Nanobody substitutions at the surface of an aldehyde-activating protein

The target was an aldehyde-activating protein, or possibly one domain of it, with this sequence: MIRAIHFTDLAEMREKRLAGSIYAGKPDDDGEIAFWYCCPCGCGLIAPLNAGRNFKPSGAGASWNWNGSQTEASLIPSVNHVGHWHGWLTDGYWKAV

Its site was a set of strands rich in aliphatic and aromatic side chains, bordered by a helical stretch and by loops carrying acidic and small residues.

The binder was a nanobody, which began with this sequence: QLQLVESGGGLVQPGGSLRLSCEASGFTFSGEVMGWYRQAPGKQRELVAYIFLFGFRKYADSVKGRFTISRDNAKNTVYLQMNSLRPEDTAIYYCAKSYFLGDELVYDYWGKGTPVTVSS

The predicted pose of the binder on its target:
Amino acid sequence: MIRAIHFTDLAEMREKRLAGSIYAGKPDDDGEIAFWYCCPCGCGLIAPLNAGRNFKPSGAGASWNWNGSQTEASLIPSVNHVGHWHGWLTDGYWKAV
Amino acid sequence: QLQLVESGGGLVQPGGSLRLSCEASGFTFSGEVMGWYRQAPGKQRELVAYIFLFGFRKYADSVKGRFTISRDNAKNTVYLQMNSLRPEDTAIYYCAKSYFLGDELVYDYWGKGTPVTVSS
């Protein structure tokens, strides 16, 4: 398990590149956010996931239901960085499948 | 060397459809933010849509629900499916390699463009 350290500043998260760190963006007009994560495998990848607070955004592309907590963040479904990390973010921890 | 080659533009009637393609070379395609921009005569170039990792994508409000961006990493190609075309979509469409500066998307490099004309 890897603790998801949350940031409140995306530029700092990009600079630090801590494995498993997260940043939840501000909602757009549809209530959707960019949920940024740093791959828990340690490769340094930082990428956004399309998420909604307590809903799974509809439409084309993968999307995630975020429980709305930054300190005990959960995402459904799993996150799969193919060849690097596949697992769950649950109550602030990354858990490998 | 970095190269972006757009294709698929043309003349189409209102309500019609076009699919634009952009083939990329000279950089690692799968890790980049790729986007489509357009410029109508006498106007500034504007973002139409972009796509990043994990299917993350965003659209300009004026095209939401009508346009779909996608990519095929195996072919190093980005697509823009344009449906329900309107005369105000008339522009030169540019494929671009982009990056984030803070929360802002900034284009880094773009191709020569492919013209799209929507008229009766």
């Amino acid at each position: 398990m890897i603790r998801a350290i949350h940031f409140t500043d995306l530029a700092e998260m990009r600079e630090k590149r801590l494995a498993g760190s997260i940043y939840a963006g501000k909602p757009d007009d549809d209530g959707e956010i960019a949920f940024w994560y740093c791959c828990p495998c340690g490769c340094g990848l930082i990428a956004p996931l399309n998420a909604g607070r307590n809903f799974k955004p509809s439409g084309a592309g993968a999307s995630w239901n975020w429980n709305g907590s930054q300190t005990e963040a959960s995402l459904i479904p799993s996150v799969n960085h193919v060849g690097h990390w596949h697992g769950w973010l649950t109550d602030g921890y990354w858990k490998a499948v | 060397q970095l190269q972006l080659v757009e294709s698929g533009g043309g003349l189409v009637q209102p309500g019609g459809s076009l699919r634009l393609s952009c083939e990329a070379s000279g950089f690692t395609f799968s890790g980049e933010v790729m986007g489509w921009y357009r410029q109508a005569p006498g106007k500034q170039r504007e973002l139409v849509a972009y796509i990043f990792l994990f299917g993350f994508r965003k659209y300009a409000d004026s095209v939401k629900g009508r346009f779909t961006i996608s990519r095929d990493n195996a072919k190093n190609t980005v697509y823009l499916q344009m449906n329900s075309l309107r005369p105000e979509d008339t522009a030169i469409y540019y494929c671009a390699k982009s990056y984030f500066l803070g929360d802002e998307l900034v284009y880094d490099y773009w191709g020569k463009g492919t013209p799209v004309t929507v008229s009766s």

All structures and outcomes described here were computed, and none was measured in the laboratory. Residues are numbered sequentially along each chain, without an antibody numbering scheme.

In the starting model, the nanobody's CDR2 loop supplied most of the interface. Its Phe52 lay against the target's Trp36 and Pro48, and its Leu53 against Leu45 and Ala47. Binder Phe54 nestled among the target's Tyr37, Leu45, Ala47, Leu49 and His81, while binder Phe56 covered Ala34, Pro48, Leu49 and Asn50. Each trial altered the current lead, meaning the best design so far, and was compared with it.

The first trial, Phe56Asp/Phe100Leu, was predicted to bind far worse. Besides the contacts of Phe56, it put at stake the packing of Phe100, in CDR3, against the target's Trp36. No reliable arrangement of the complex emerged. A short, charged aspartate probably suited the largely nonpolar patch poorly, although the loss of either ring could have mattered.

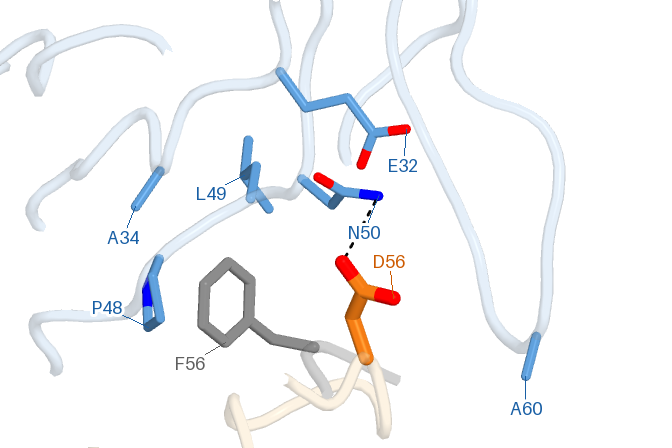
Phe56Asp near the target's Ala34, Pro48, Leu49 and Asn50, with the old side chain gray, the new one orange and target residues blue. In every panel, a dashed line is a polar contact in that particular model; the text goes by what most predictions agree on, which may be fewer bonds.

Phe54Glu/Gly102Asn came next, and predicted binding was again much worse. Binder Phe54 had occupied a hydrophobic patch, and the backbone of Gly102 had hydrogen-bonded to the target's Arg14. The variant could not be placed with confidence, but the cost of burying a carboxylate at position 54 was a plausible cause.

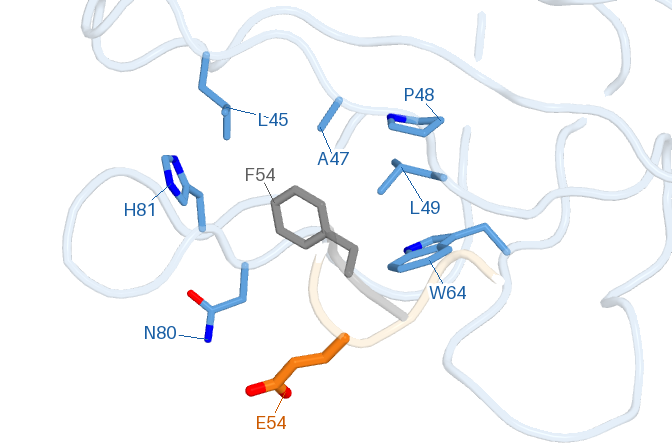
Phe54Glu laid onto the earlier pose, near target Leu45, Ala47, Leu49 and His81.

With Phe52Trp/Arg57Phe, the nanobody was expected to bind far worse. In CDR2, Phe52 had rested on the target's Trp36 and Pro48, while Arg57 only grazed the target loop at Ala60 and Gly61. Tryptophan may have been too bulky, though without a trustworthy model neither substitution could be singled out.

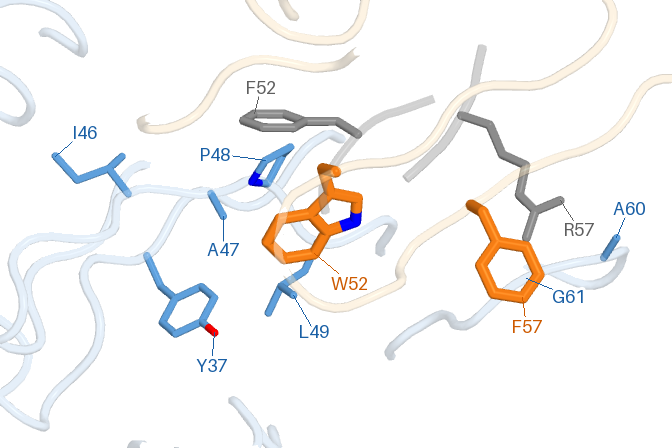
Phe52Trp/Arg57Phe beside target Ala47, Pro48, Ala60 and Gly61.

Leu101Arg/Asp103Glu, both in CDR3, was predicted to bind better and replaced the starting design as the current lead. Binder Asp103 had scarcely reached the target's Leu10. Glutamate, one methylene longer, packed against both Leu10 and Tyr23 and hydrogen-bonded to the tyrosine. Position 101 made no lasting contact before or after, so the added reach seemed the likelier explanation, although it was not tested alone.

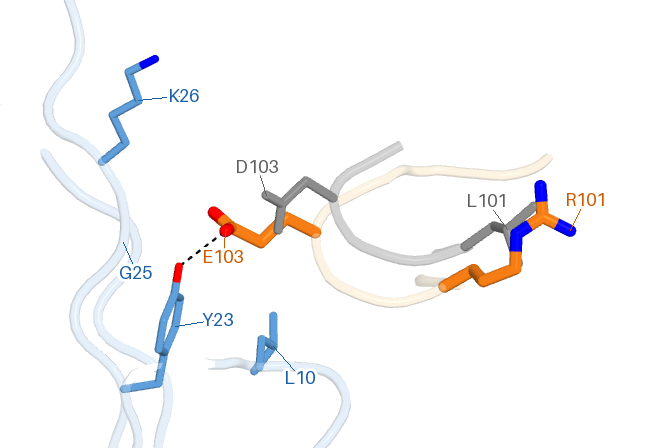
Leu101Arg/Asp103Glu with target Leu10, Tyr23, Gly25 and Lys26.

The trial of Leu53Phe/Phe56Arg gave far worse predicted binding. It enlarged the binder side chain beside the target's Leu45 and put a flexible cation where a ring had covered Pro48 and Leu49. The resulting complex was uncertain, leaving crowding and lost hydrophobic packing as possibilities.

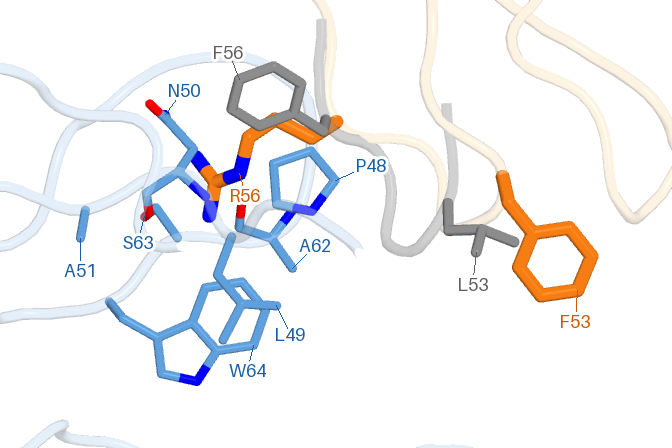
Leu53Phe/Phe56Arg superimposed on the earlier pose, near target Pro48, Leu49, Asn50 and Trp64.

Phe54Thr/Phe56Val was computed to bind worse. The nanobody settled in a different orientation, where Thr54 touched the target's Leu49 and hydrogen-bonded to the backbone of Pro48, and Val56 met only Pro48. These small, branched side chains apparently could not cover the surface that the rings had spanned.

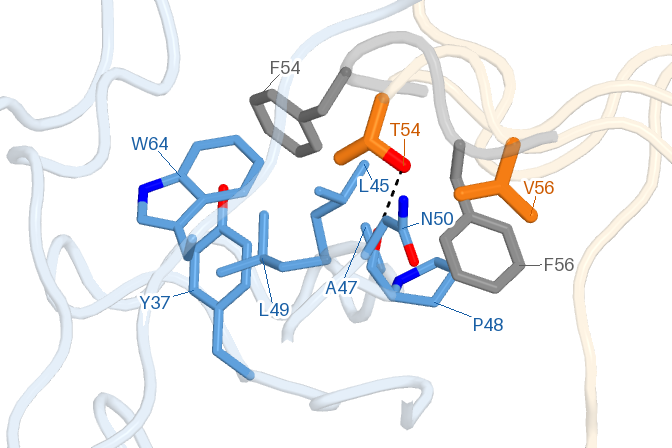
Phe54Thr/Phe56Val among target Tyr37, Leu45, Pro48, Leu49 and Asn50.

For Lys58Arg/Gly102Asn, the prediction was better binding, and both substitutions were carried forward. Binder Lys58 had formed a salt bridge with the target's Asp28, whereas arginine hydrogen-bonded to Asn50. In CDR3, where glycine had bonded through its backbone to the target's Arg14, asparagine lay against Ala11 in the helix and hydrogen-bonded to its backbone. Either could have helped. The presence of Asn102 in an improved design also pointed to Phe54Glu as the main problem in the second trial.

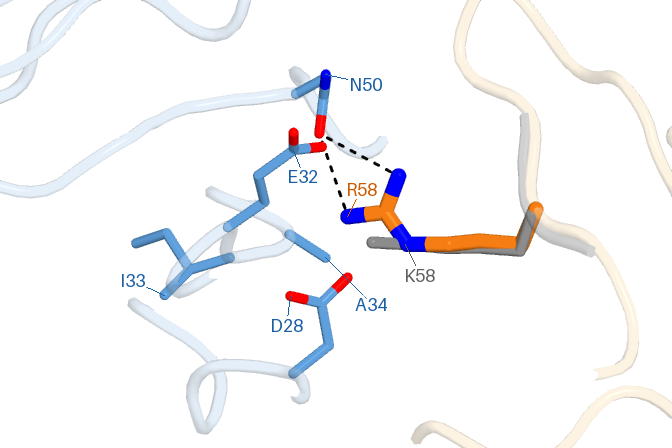
Lys58Arg with target Asp28, Glu32, Ile33 and Asn50.

Phe52Tyr/Tyr107Pro was predicted to bind better still and became the current lead. Binder Phe52 by then rested on the target's Ala47 and Pro48, and tyrosine did the same. Position 107 in CDR3 had no persistent contact in either form, so the contacts did not explain the gain. Proline restricts the backbone and might have favored a useful loop shape.

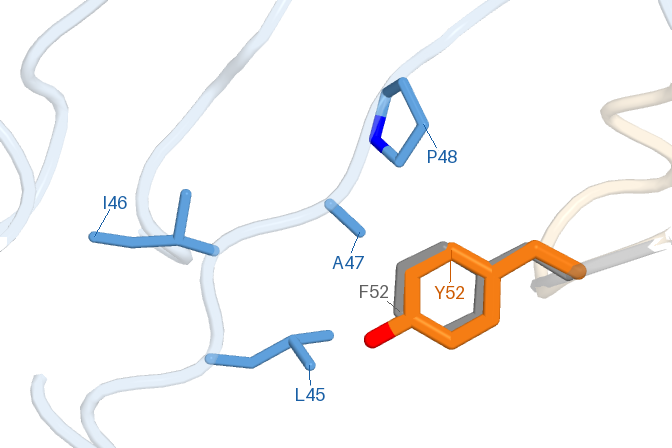
Phe52Tyr beside target Leu45, Ile46, Ala47 and Pro48.

Arg58Lys/Glu103Asp restored two starting residues, and modelled binding became far worse. In the current lead, Arg58 hydrogen-bonded to the target's Asn50 and to the backbone of Ile33. Lysine kept the first bond and traded the second for salt bridges with Asp28 and Glu32. Binder Asp103 held on to the target's Tyr23 but lost Leu10.

Elsewhere, binder Tyr52 exchanged the target's Ala47 for Trp36, Phe54 lost Leu49, Arg57 lost Ala60, and the backbone of Phe100 gained a hydrogen bond to Arg14. Since both substitutions preserved charge, side-chain length and shape appeared to matter more than added salt bridges.

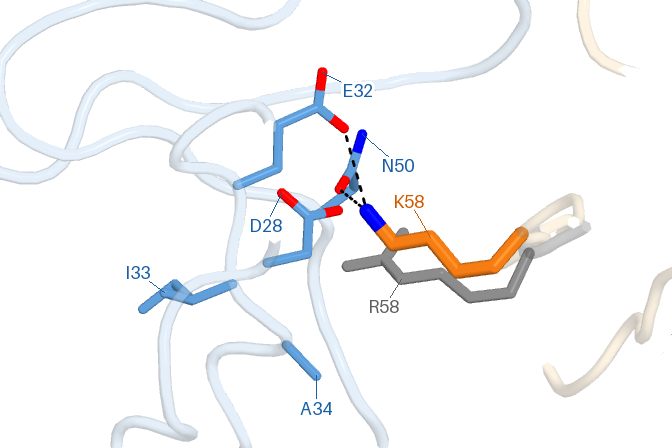
Arg58Lys with target Asp28, Glu32, Ile33 and Asn50.

Next was Phe56Leu/Arg58Glu, which was expected to bind much worse. It removed the ring over the target's Pro48 and the arginine that bonded to Ile33 and Asn50, and it yielded no dependable structure. Glutamate may also have been repelled by the target's nearby Asp28 and Glu32.

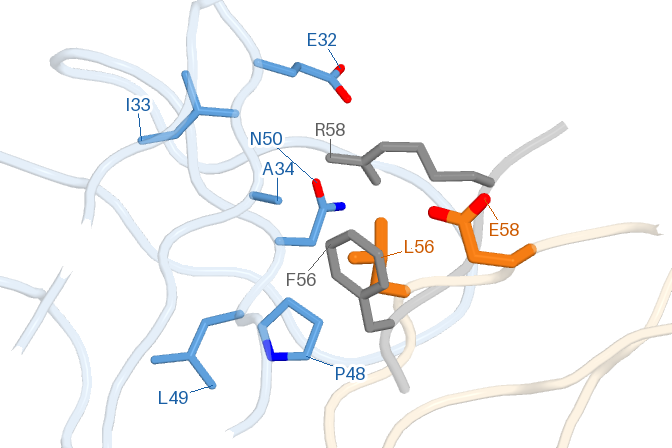
Phe56Leu/Arg58Glu near target Glu32, Ile33, Pro48 and Asn50.

Leu53Asn/Phe56Asn likewise had far worse predicted binding. Binder Leu53 had leaned on the target's Leu45, and Phe56 on the patch around Pro48. Where the amides would sit remained unresolved, but such polar groups are costly to strip of water and probably made poor partners for these surfaces.

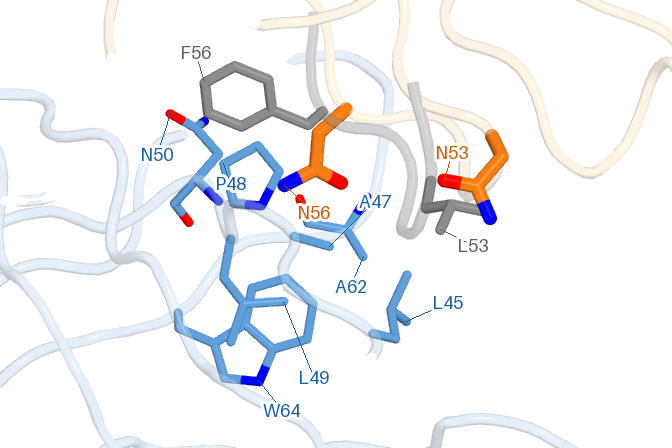
Leu53Asn/Phe56Asn overlaid on the earlier pose, with target Leu45, Ala47, Pro48 and Leu49.

Under Phe56Leu/Arg57His, computed binding was far worse. Binder Arg57 had been resting against the target's Ala60, and the variant had no convincing placement. Leucine at position 56 had now fared badly alongside two different substitutions, which suggested, without proving, that the patch needed a broad ring as well as hydrophobicity.

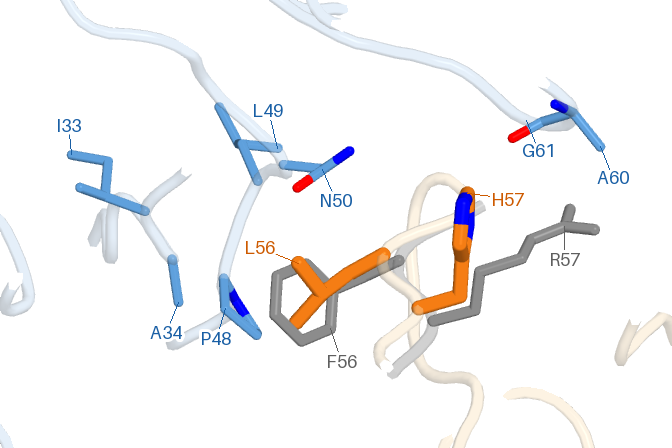
Phe56Leu/Arg57His beside target Ala34, Pro48, Asn50 and Ala60.

The Arg58Trp/Glu103Val variant was predicted to bind far worse. The old side chains had hydrogen-bonded to the target's Ile33, Asn50 and Tyr23, and the new contacts could not be established. Valine has no side-chain group for hydrogen bonding, and tryptophan lacks arginine's flexible reach, so both may have contributed.

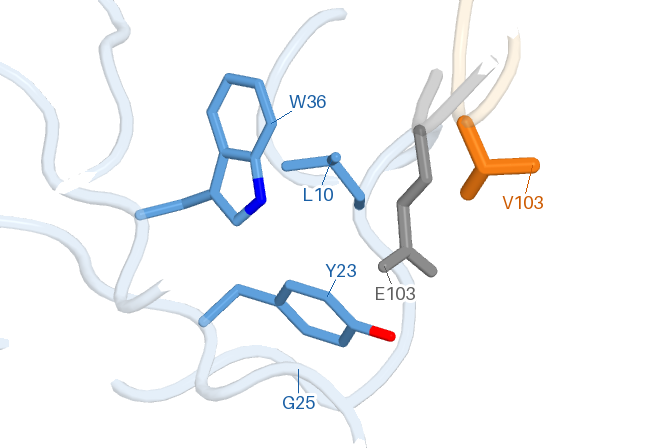
Glu103Val laid onto the earlier pose, near target Leu10, Tyr23 and Trp36.

Tyr52Leu/Asn102Asp also came out far worse in predicted binding. In the current lead, Tyr52 lay on the target's Ala47 and Pro48, while Asn102 touched Ala11 and bonded through its backbone to Arg14. Aspartate might have seemed a natural partner for that arginine, but no credible complex formed, and the effects of the new charge and the missing ring could not be separated.

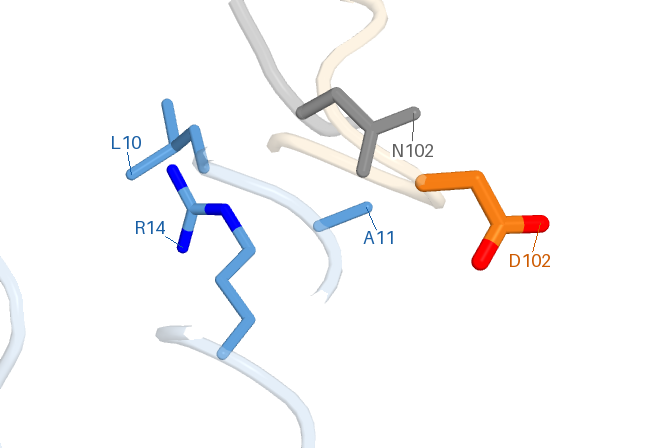
Asn102Asp superimposed on the earlier pose, with target Leu10, Ala11 and Arg14.

With Phe54Leu/Gly55Asp, the nanobody was modelled as binding much worse. Binder Phe54 had reached the target's Tyr37, Leu45, Ala47, Leu49, Trp64 and His81, of which leucine retained only Tyr37. Binder Gly55 had brushed the target's Gly61 and Ala62, whereas aspartate found no steady partner, and Tyr52 also lost its contact with Ala47. The shrunken hydrophobic contact offered the simplest explanation, though replacing glycine could also have strained the loop.

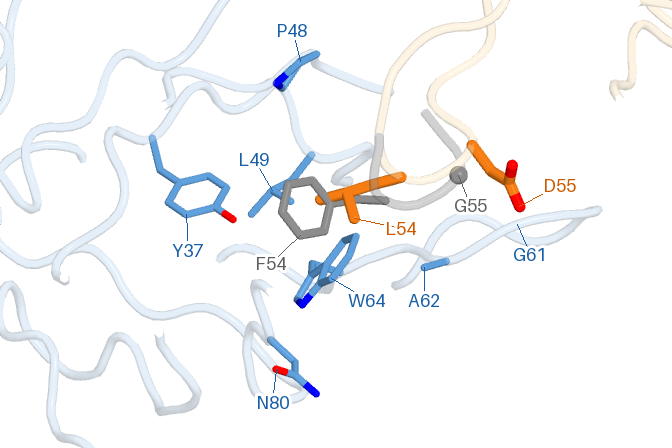
Phe54Leu/Gly55Asp among target Tyr37, Leu49, Gly61, Ala62 and Trp64.

Gly55Tyr/Glu103Ser was predicted to bind far worse. Binder Tyr55 hydrogen-bonded to the backbone of the target's Pro48. Ser103 left Leu10 and Tyr23 to lie against the target's Lys26 and bond to its backbone, and Asn102 gained a bond to the backbone of Leu10. However, binder Tyr52, Leu53 and Phe54 lost the target's Ala47, Leu45 and Tyr37, respectively, and framework Asp61 approached the like-charged Asp30 of the target. The new hydrogen bonds apparently did not make up for the disturbed packing.

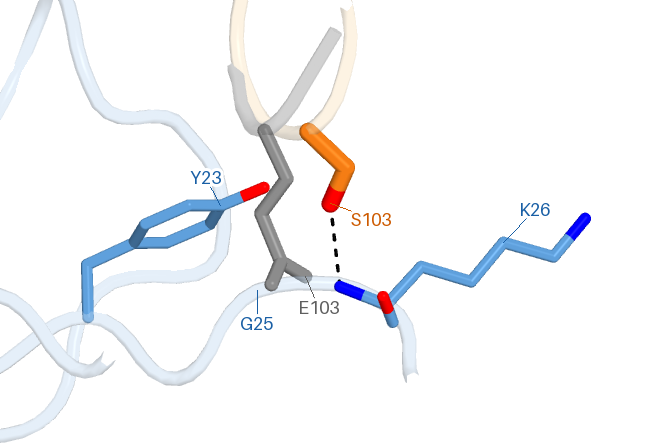
Glu103Ser near target Tyr23, Gly25 and Lys26, with the old binder laid onto the new pose.

The best design overall therefore carried Phe52Tyr/Lys58Arg/Leu101Arg/Gly102Asn/Asp103Glu/Tyr107Pro. Its interface was modelled with confidence, and it was predicted to bind far better than the start. Its sequence was: QLQLVESGGGLVQPGGSLRLSCEASGFTFSGEVMGWYRQAPGKQRELVAYIYLFGFRRYADSVKGRFTISRDNAKNTVYLQMNSLRPEDTAIYYCAKSYFRNEELVPDYWGKGTPVTVSS

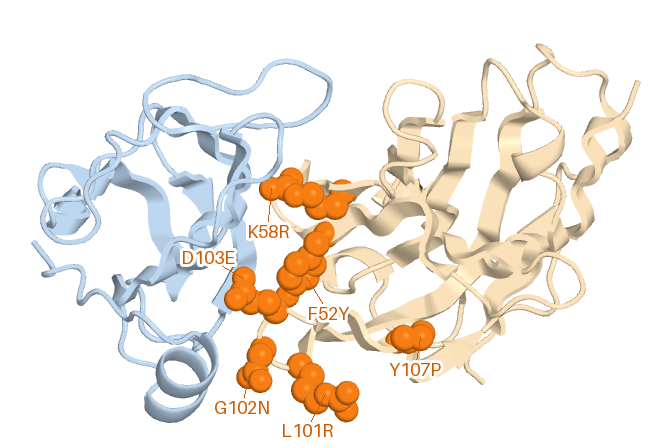
The whole final complex, with the target pale blue, the binder pale orange and the side chains that differ from the start as orange spheres.

For this target, the predictions favored a hydrophobic CDR2 spread across the strands, with phenylalanines at binder positions 54 and 56, leucine at 53 and a single aromatic ring at 52, supported by CDR3's Phe100 on the target's Trp36. Around that core they favored polar side chains of suitable reach: Arg58 toward the target's Ile33 and Asn50, Asn102 against its helix, and Glu103 toward its Leu10 and Tyr23. Binder Arg101 and Pro107 accompanied improvements without making steady contact. Because substitutions came in pairs, these preferences remained inferences. The predictions argued against small, polar or charged replacements in the core, against large or acidic residues in place of Gly55, and against shortening the side chains at 58 and 103, even when doing so brought new salt bridges or hydrogen bonds.